Scientist: The target is a sigma-54 dependent DNA-binding response regulator from Gammaproteobacteria, possibly a single domain of it: MPHILIVEDETIIRSALRRLLERNQYEVSEAGSVQEAQERFSISSFDLIVSDLRLPGAPGTELIKLGEGKPVLIMTSYASLRSAVIR

The starting design is an 81-residue minibinder: MEIVFTFSDPNGDYVEAYLDENGRLHLTVNGIPVEDFEVKDDDGNVLFSSKSPDTLDLEDPDTFLYVTLFMIKFIFKNILQ

Backbone model:
Amino acid sequence: MPHILIVEDETIIRSALRRLLERNQYEVSEAGSVQEAQERFSISSFDLIVSDLRLPGAPGTELIKLGEGKPVLIMTSYASLRSAVIR
Amino acid sequence: MEIVFTFSDPNGDYVEAYLDENGRLHLTVNGIPVEDFEVKDDDGNVLFSSKSPDTLDLEDPDTFLYVTLFMIKFIFKNILQ
């Protein structure tokens, strides 16, 4: 079962993505920022890291370096921001 | 045209997804277009097919989540094996 780290500061979106991924047979860990991810997890232990580009503090692209060669999927802030903000 | 997802694998592959001005999703692997793919919802309904005139509204949160799931599955199946 692949283990995915999701990094997303918007709790509604983060929870929805976690539930969707779990229904699709992924193991999921979650964080609201790069700093939280570093404090709670060994980032290079995940099979895939999925992150928003724009986060409080460090940008999600920092996870590319911290993942030490693990694959990283970045969600751009346009789509994520519009989904979270425009209601 | 707006990039909505980027993927990097430091071992050699990158994937980009972008949404064009007409609301159509495009996918490239190492700059080469992927010409045949489908995004589906949980019920198996096709939300977008690269082979038809479908469009996507990524401002809809459910649509965004299903496209994200599609990207994750695509990466595991076609990039990471």

Where do they meet?

Colleague: The binder's first strand pairs with the target's backbone at Val72, Ile74 and Thr76. Its helix covers a hydrophobic surface that includes target Leu17, Leu20, Leu21, Leu48 and Leu73. Every structure and every gain, loss or tie in binding here is a computational estimate, not a measurement.

Scientist: Start with the binder mutations E2S/L65W. Is binding up, down or flat?

Colleague: Down, by prediction. In the strand, Ser2 loses the contact Glu2 makes with target Tyr78. In the helix, Trp65 keeps leucine's partners, target Ala16 and Leu17, and adds Ile13, Leu20 and Leu81. However, binder Tyr66 and Thr68 lose their packing. The bulky ring may displace its neighbors, though either mutation could be responsible.

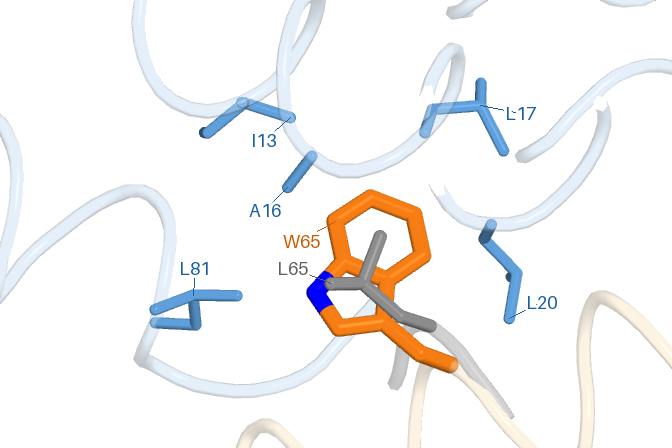
L65W is shown with target Ile13, Ala16, Leu17, Leu20 and Leu81, with the old side chain gray, the new one orange and the target's residues blue. The close-ups each come from a single predicted structure, whose polar contacts are dashed; the text counts only contacts that most of the models share.

Scientist: What happens to binding in the F5M/Y66L variant?

Colleague: It likely stays put. Phe5 in the strand rests on target Leu73 and Met75, while Met5 keeps only Met75. Leu66 in the helix just grazes target Leu20, which tyrosine packs against. New contacts from binder Glu2 and Phe64 may compensate. We keep the starting design as the parent sequence, the best so far.

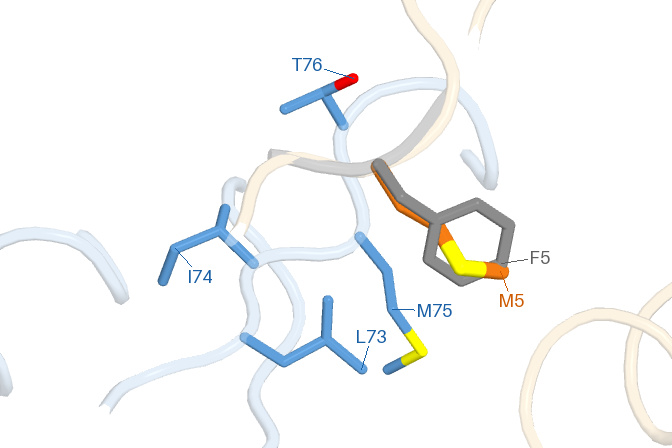
F5M is shown with target Leu73, Ile74, Met75 and Thr76.

Scientist: Does E2F/P10Y weaken or strengthen the association with the target?

Colleague: Neither, in the model. Phe2 gives up target Tyr78 and finds no lasting partner. Tyr10, in the loop after the strand, keeps proline's contact with target Gly69 and adds a backbone hydrogen bond to it. Gain and loss may cancel, and neither mutation is kept.

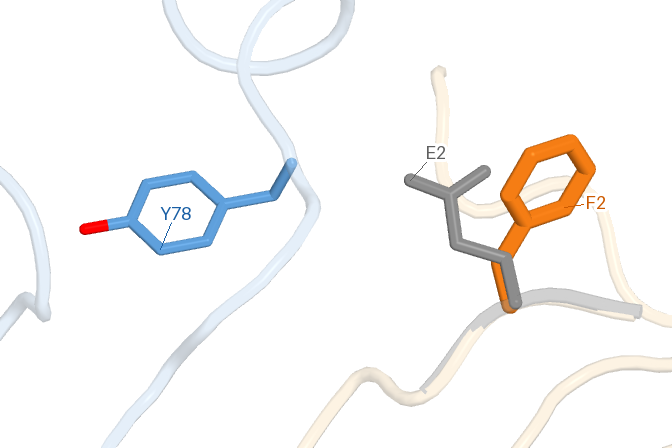
E2F is shown with target Tyr78.

Scientist: Should I prioritize I72L/L80M when choosing which binders to make?

Colleague: No, predicted binding falls. Binder Ile72 sits among target Leu21, Tyr26, Leu48 and Val50, and leucine trades Val50 for Ile4. Met80, further along the helix, meets target Pro71 as Leu80 does. Binder Phe7 also loses target Leu48, and Phe76 loses Asp47. The pocket may prefer isoleucine's branching, but this step cannot separate the mutations.

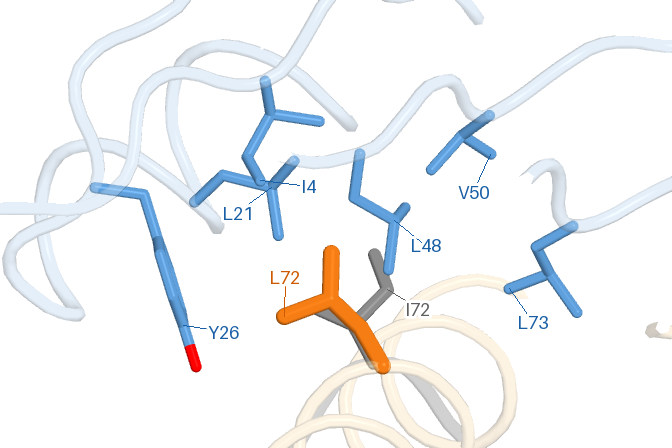
I72L is shown with target Ile4, Leu21, Tyr26, Leu48, Val50 and Leu73.

Scientist: Up, down or flat after S8V/E59S?

Colleague: Flat, as computed. Val8 makes the same backbone hydrogen bond to target Val72 as serine, and binder loop position 59 has no lasting target contact either way. The parent sequence stays.

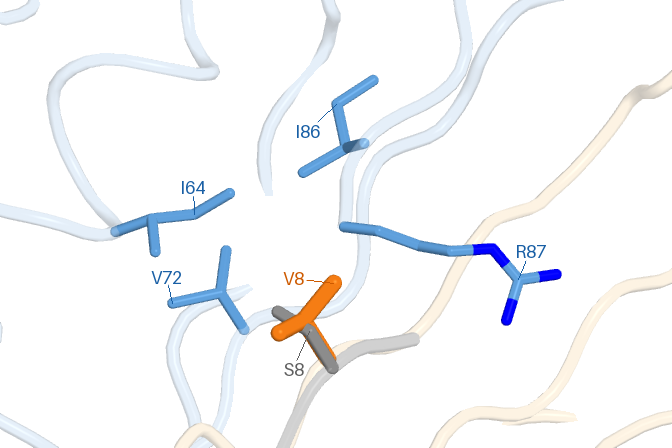
S8V is shown with target Ile64, Val72, Ile86 and Arg87.

Scientist: What happens with S8V alone?

Colleague: Binding likely holds steady. Valine generally suits strands, but the link to target Val72 runs through the backbone, which serine supplies equally well.

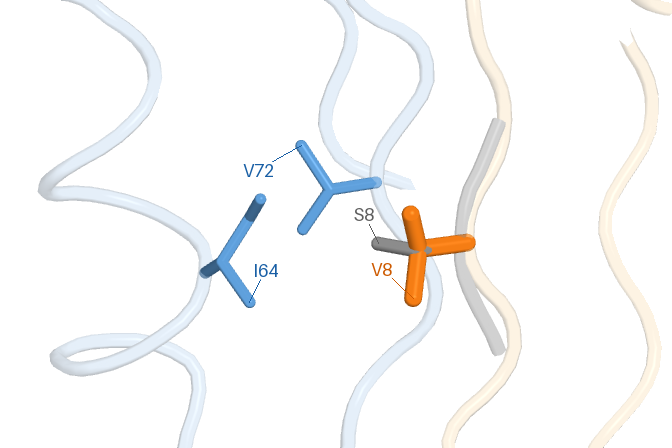
S8V is shown with target Ile64 and Val72.

Scientist: Does F5Y/E59S weaken or strengthen the association?

Colleague: It is predicted to strengthen it, so this becomes the parent sequence. Tyr5 keeps an aromatic ring on target Leu73 and Met75, and Ser59 now brushes target Tyr78 and Val85. E59S makes no difference alongside S8V, which points toward the tyrosine, but the contacts do not explain what its hydroxyl adds.

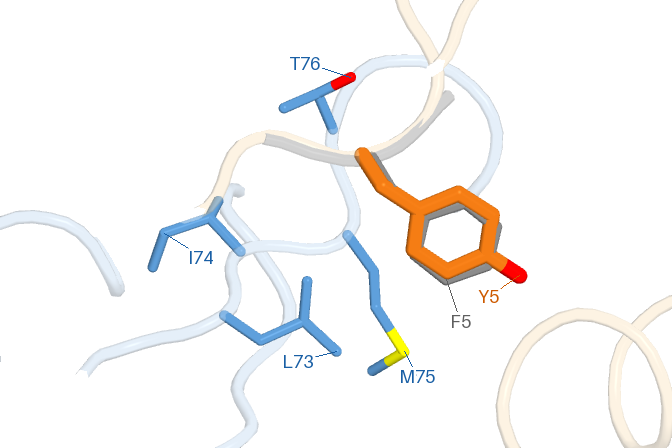
F5Y is shown with target Leu73, Ile74, Met75 and Thr76.

Scientist: Should I prioritize P10G?

Colleague: Yes, modelled binding rises, and the mutation joins the parent sequence. Proline only rests against target Gly69, whereas Gly10 makes a backbone hydrogen bond to it. Glycine has the amide hydrogen that proline lacks and lets the loop bend more freely. Tyr10 makes that bond too, with no gain when paired with E2F, so flexibility or small size may also matter.

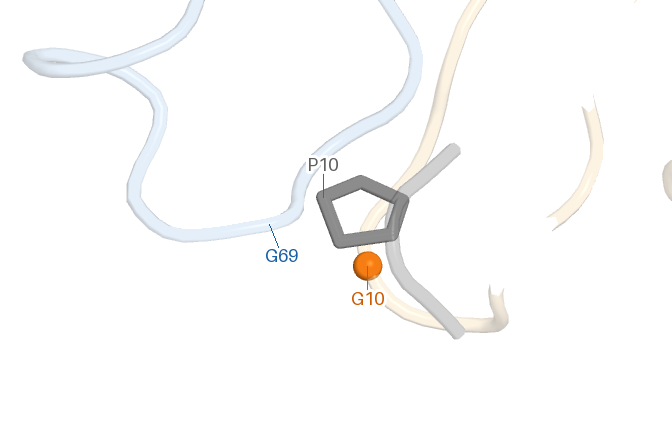
P10G is shown with target Gly69.

Scientist: And binding after E2V: up, down or flat?

Colleague: Predicted flat. In the current parent sequence Glu2 only skims target Ser77, and valine does the same. Binder Thr6 gains packing on target Thr76 while Val4 loses Ser77. This end of the strand seems to ask little of its side chain, and Glu2 stays.

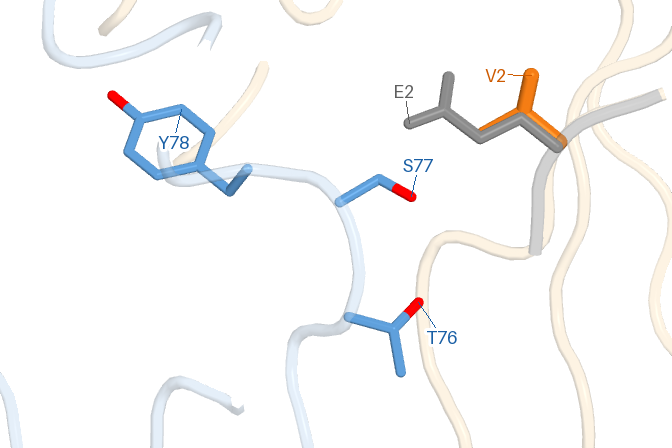
E2V is shown with target Thr76, Ser77 and Tyr78.

Scientist: What happens to binding in the T6L/S8V variant?

Colleague: Probably very little, so neither mutation is kept. Both strand positions retain their backbone bonds, to target Ile74 and Val72. Leu6 adds packing on target Leu81 and Val85, and Val8 on Ile64 and Val85. But binder Val4 loses one hydrogen bond to target Thr76 and its contact with Ser77, which may offset the extra hydrophobic packing.

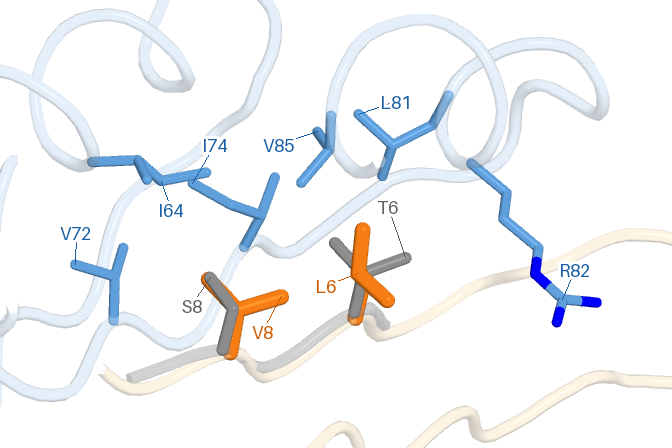
T6L and S8V are shown with target Ile64, Val72, Ile74, Leu81, Arg82 and Val85.

Scientist: Does S8V alone weaken or strengthen this parent sequence's association?

Colleague: Neither, according to the prediction. Val8 holds the bond to target Val72 and reaches Ile64, which serine does not. That added contact is apparently too little to count.

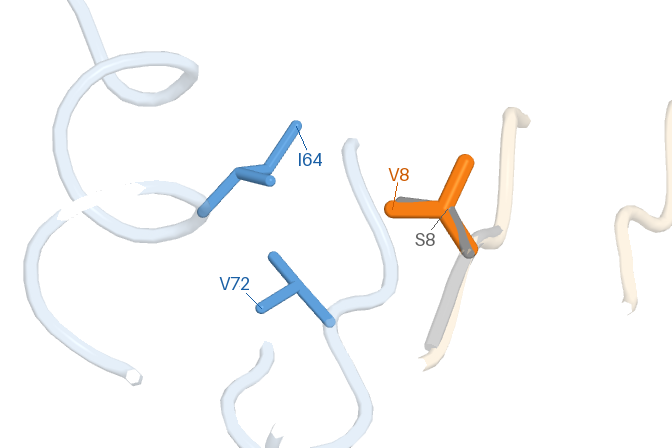
S8V is shown with target Ile64 and Val72.

Scientist: Should I prioritize Y5R/S59Q?

Colleague: No, predicted binding falls sharply. Arg5 makes a backbone hydrogen bond to target Ile74 but abandons tyrosine's packing on Leu73 and Met75. Binder Val4 also loses its backbone pairing with target Thr76. Gln59 lightly touches target Tyr78, where Ser59 has no lasting contact in this parent sequence. The likeliest cause is a charged side chain at a hydrophobic patch, though the mutations come together.

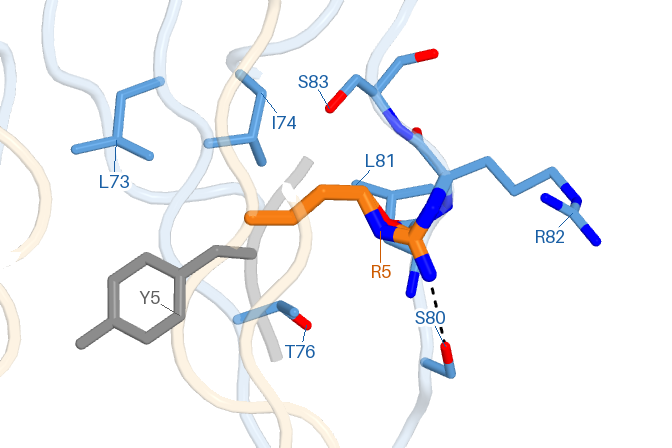
Y5R is shown with target Leu73, Ile74, Thr76, Ser80, Leu81, Arg82 and Ser83.

Scientist: Up, down or flat for L56I?

Colleague: Flat in the model. This binder loop position makes no stable contact with the target as either residue, so Leu56 remains.

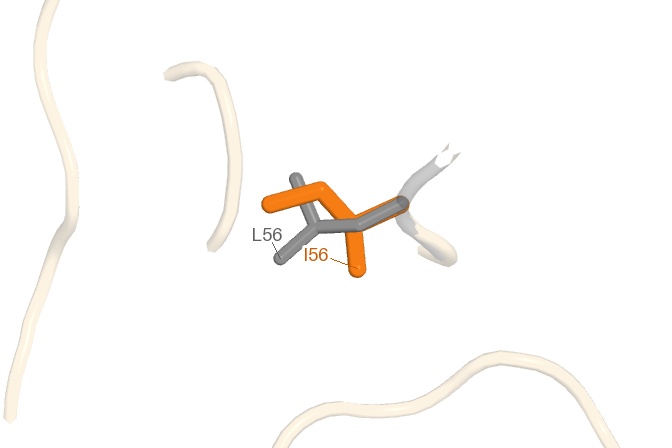
L56I is shown with no target residue close enough to be drawn.

Scientist: What happens with S8V/I32E?

Colleague: Binding likely stays where it is. Val8 again adds target Ile64 to its bond with Val72. Binder loop position 32 engages the target neither as isoleucine nor as glutamate, which may be why the charge is tolerated. Neither mutation carries forward.

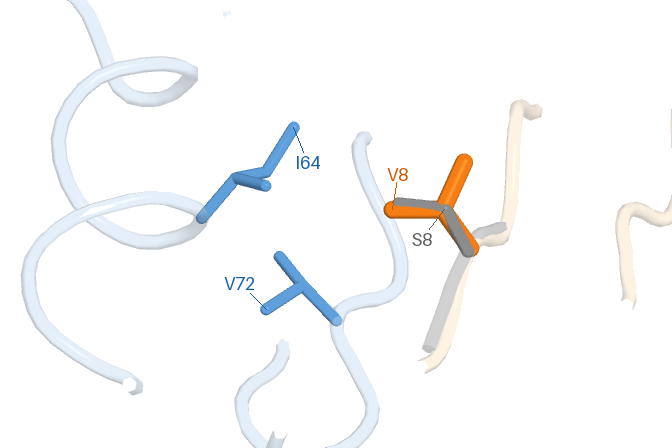
S8V is shown with target Ile64 and Val72.

Scientist: Does P61I/L69A weaken or strengthen the association?

Colleague: It is expected to do neither, so the parent sequence stands. Ile61, early in the helix, grazes target Ile13 and Arg82, where proline has no steady partner. Ala69 keeps leucine's contact with target Leu20 but loses Asn24. A large side chain may be unnecessary there, unless Ile61 masks a loss.

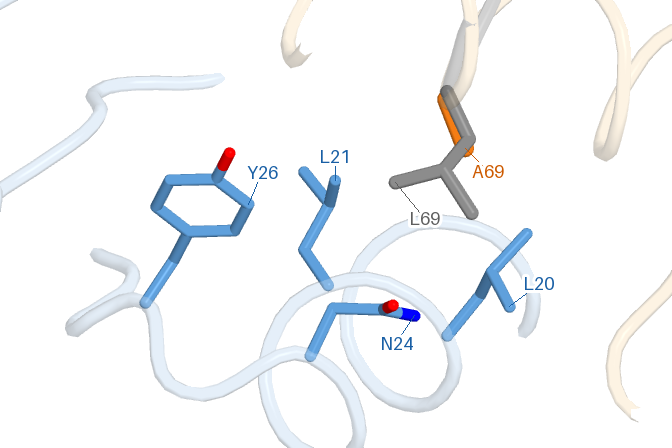
L69A is shown with target Leu20, Leu21, Asn24 and Tyr26.

Scientist: Should I prioritize S59E/D62E?

Colleague: There is no particular reason to, since predicted binding is unchanged. Neither loop position 59 nor helix position 62 of the binder holds on to the target, before or after. Restoring Glu59 without apparent cost again suggests that Tyr5 accounts for the gain from F5Y/E59S.

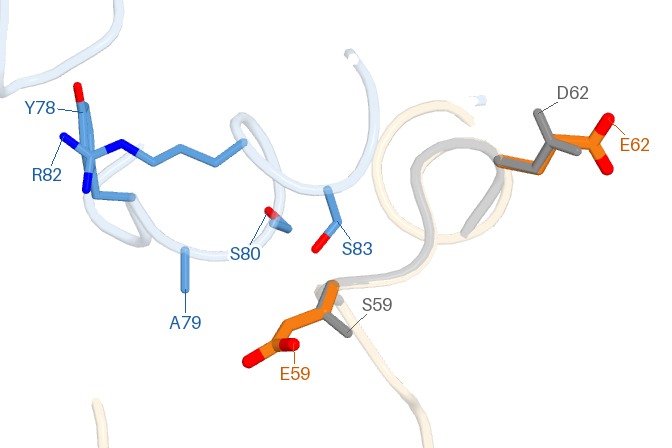
S59E and D62E are shown with target Tyr78, Ala79, Ser80, Arg82 and Ser83.

Scientist: Which design comes out best overall?

Colleague: The F5Y/P10G/E59S variant, which is predicted to bind better than the start, with a confidently modelled interface: MEIVYTFSDGNGDYVEAYLDENGRLHLTVNGIPVEDFEVKDDDGNVLFSSKSPDTLDLSDPDTFLYVTLFMIKFIFKNILQ

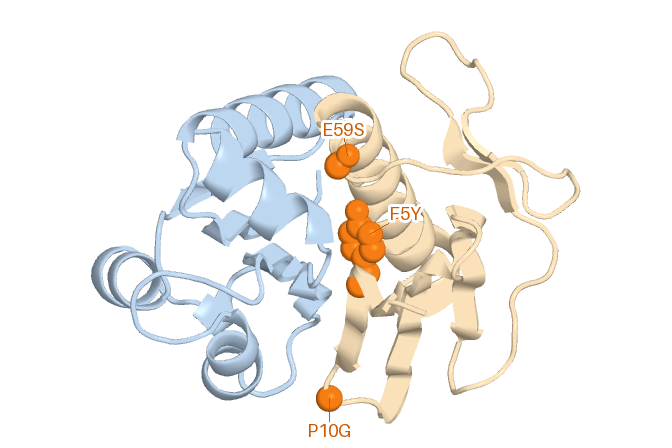
The whole final complex is shown with the target pale blue, the binder pale orange and the side chains that differ from the start as orange spheres.

Scientist: So what does this target want from a binder?

Colleague: The predictions favor a strand whose residues 4, 6 and 8 pair with the backbone of target Thr76, Ile74 and Val72, extended by binder Gly10 bonding to target Gly69. Position 5 suits an uncharged side chain over target Leu73 and Met75, with tyrosine in the best design, and binder Phe7 packs alongside.

In the helix, they favor keeping hydrophobic residues that fit: Leu65 on target Ala16 and Leu17, Ile72 in the pocket around Leu21 and Val50, and Leu80 on Pro71. Binder Phe76 fills out that face, and at the polar rim binder Asp42 forms a salt bridge with target Arg23 while binder Lys73 hydrogen-bonds to target Asn24. No step mutates those three or Phe7.

Above all, the predictions argue against arginine at position 5, and also against tryptophan at 65 and the I72L/L80M pair, though each of those losses involves two mutations. Extra hydrophobic contact at 6 and 8 brings no computed benefit, and binder positions 2, 32, 56, 59 and 62 appear tolerant.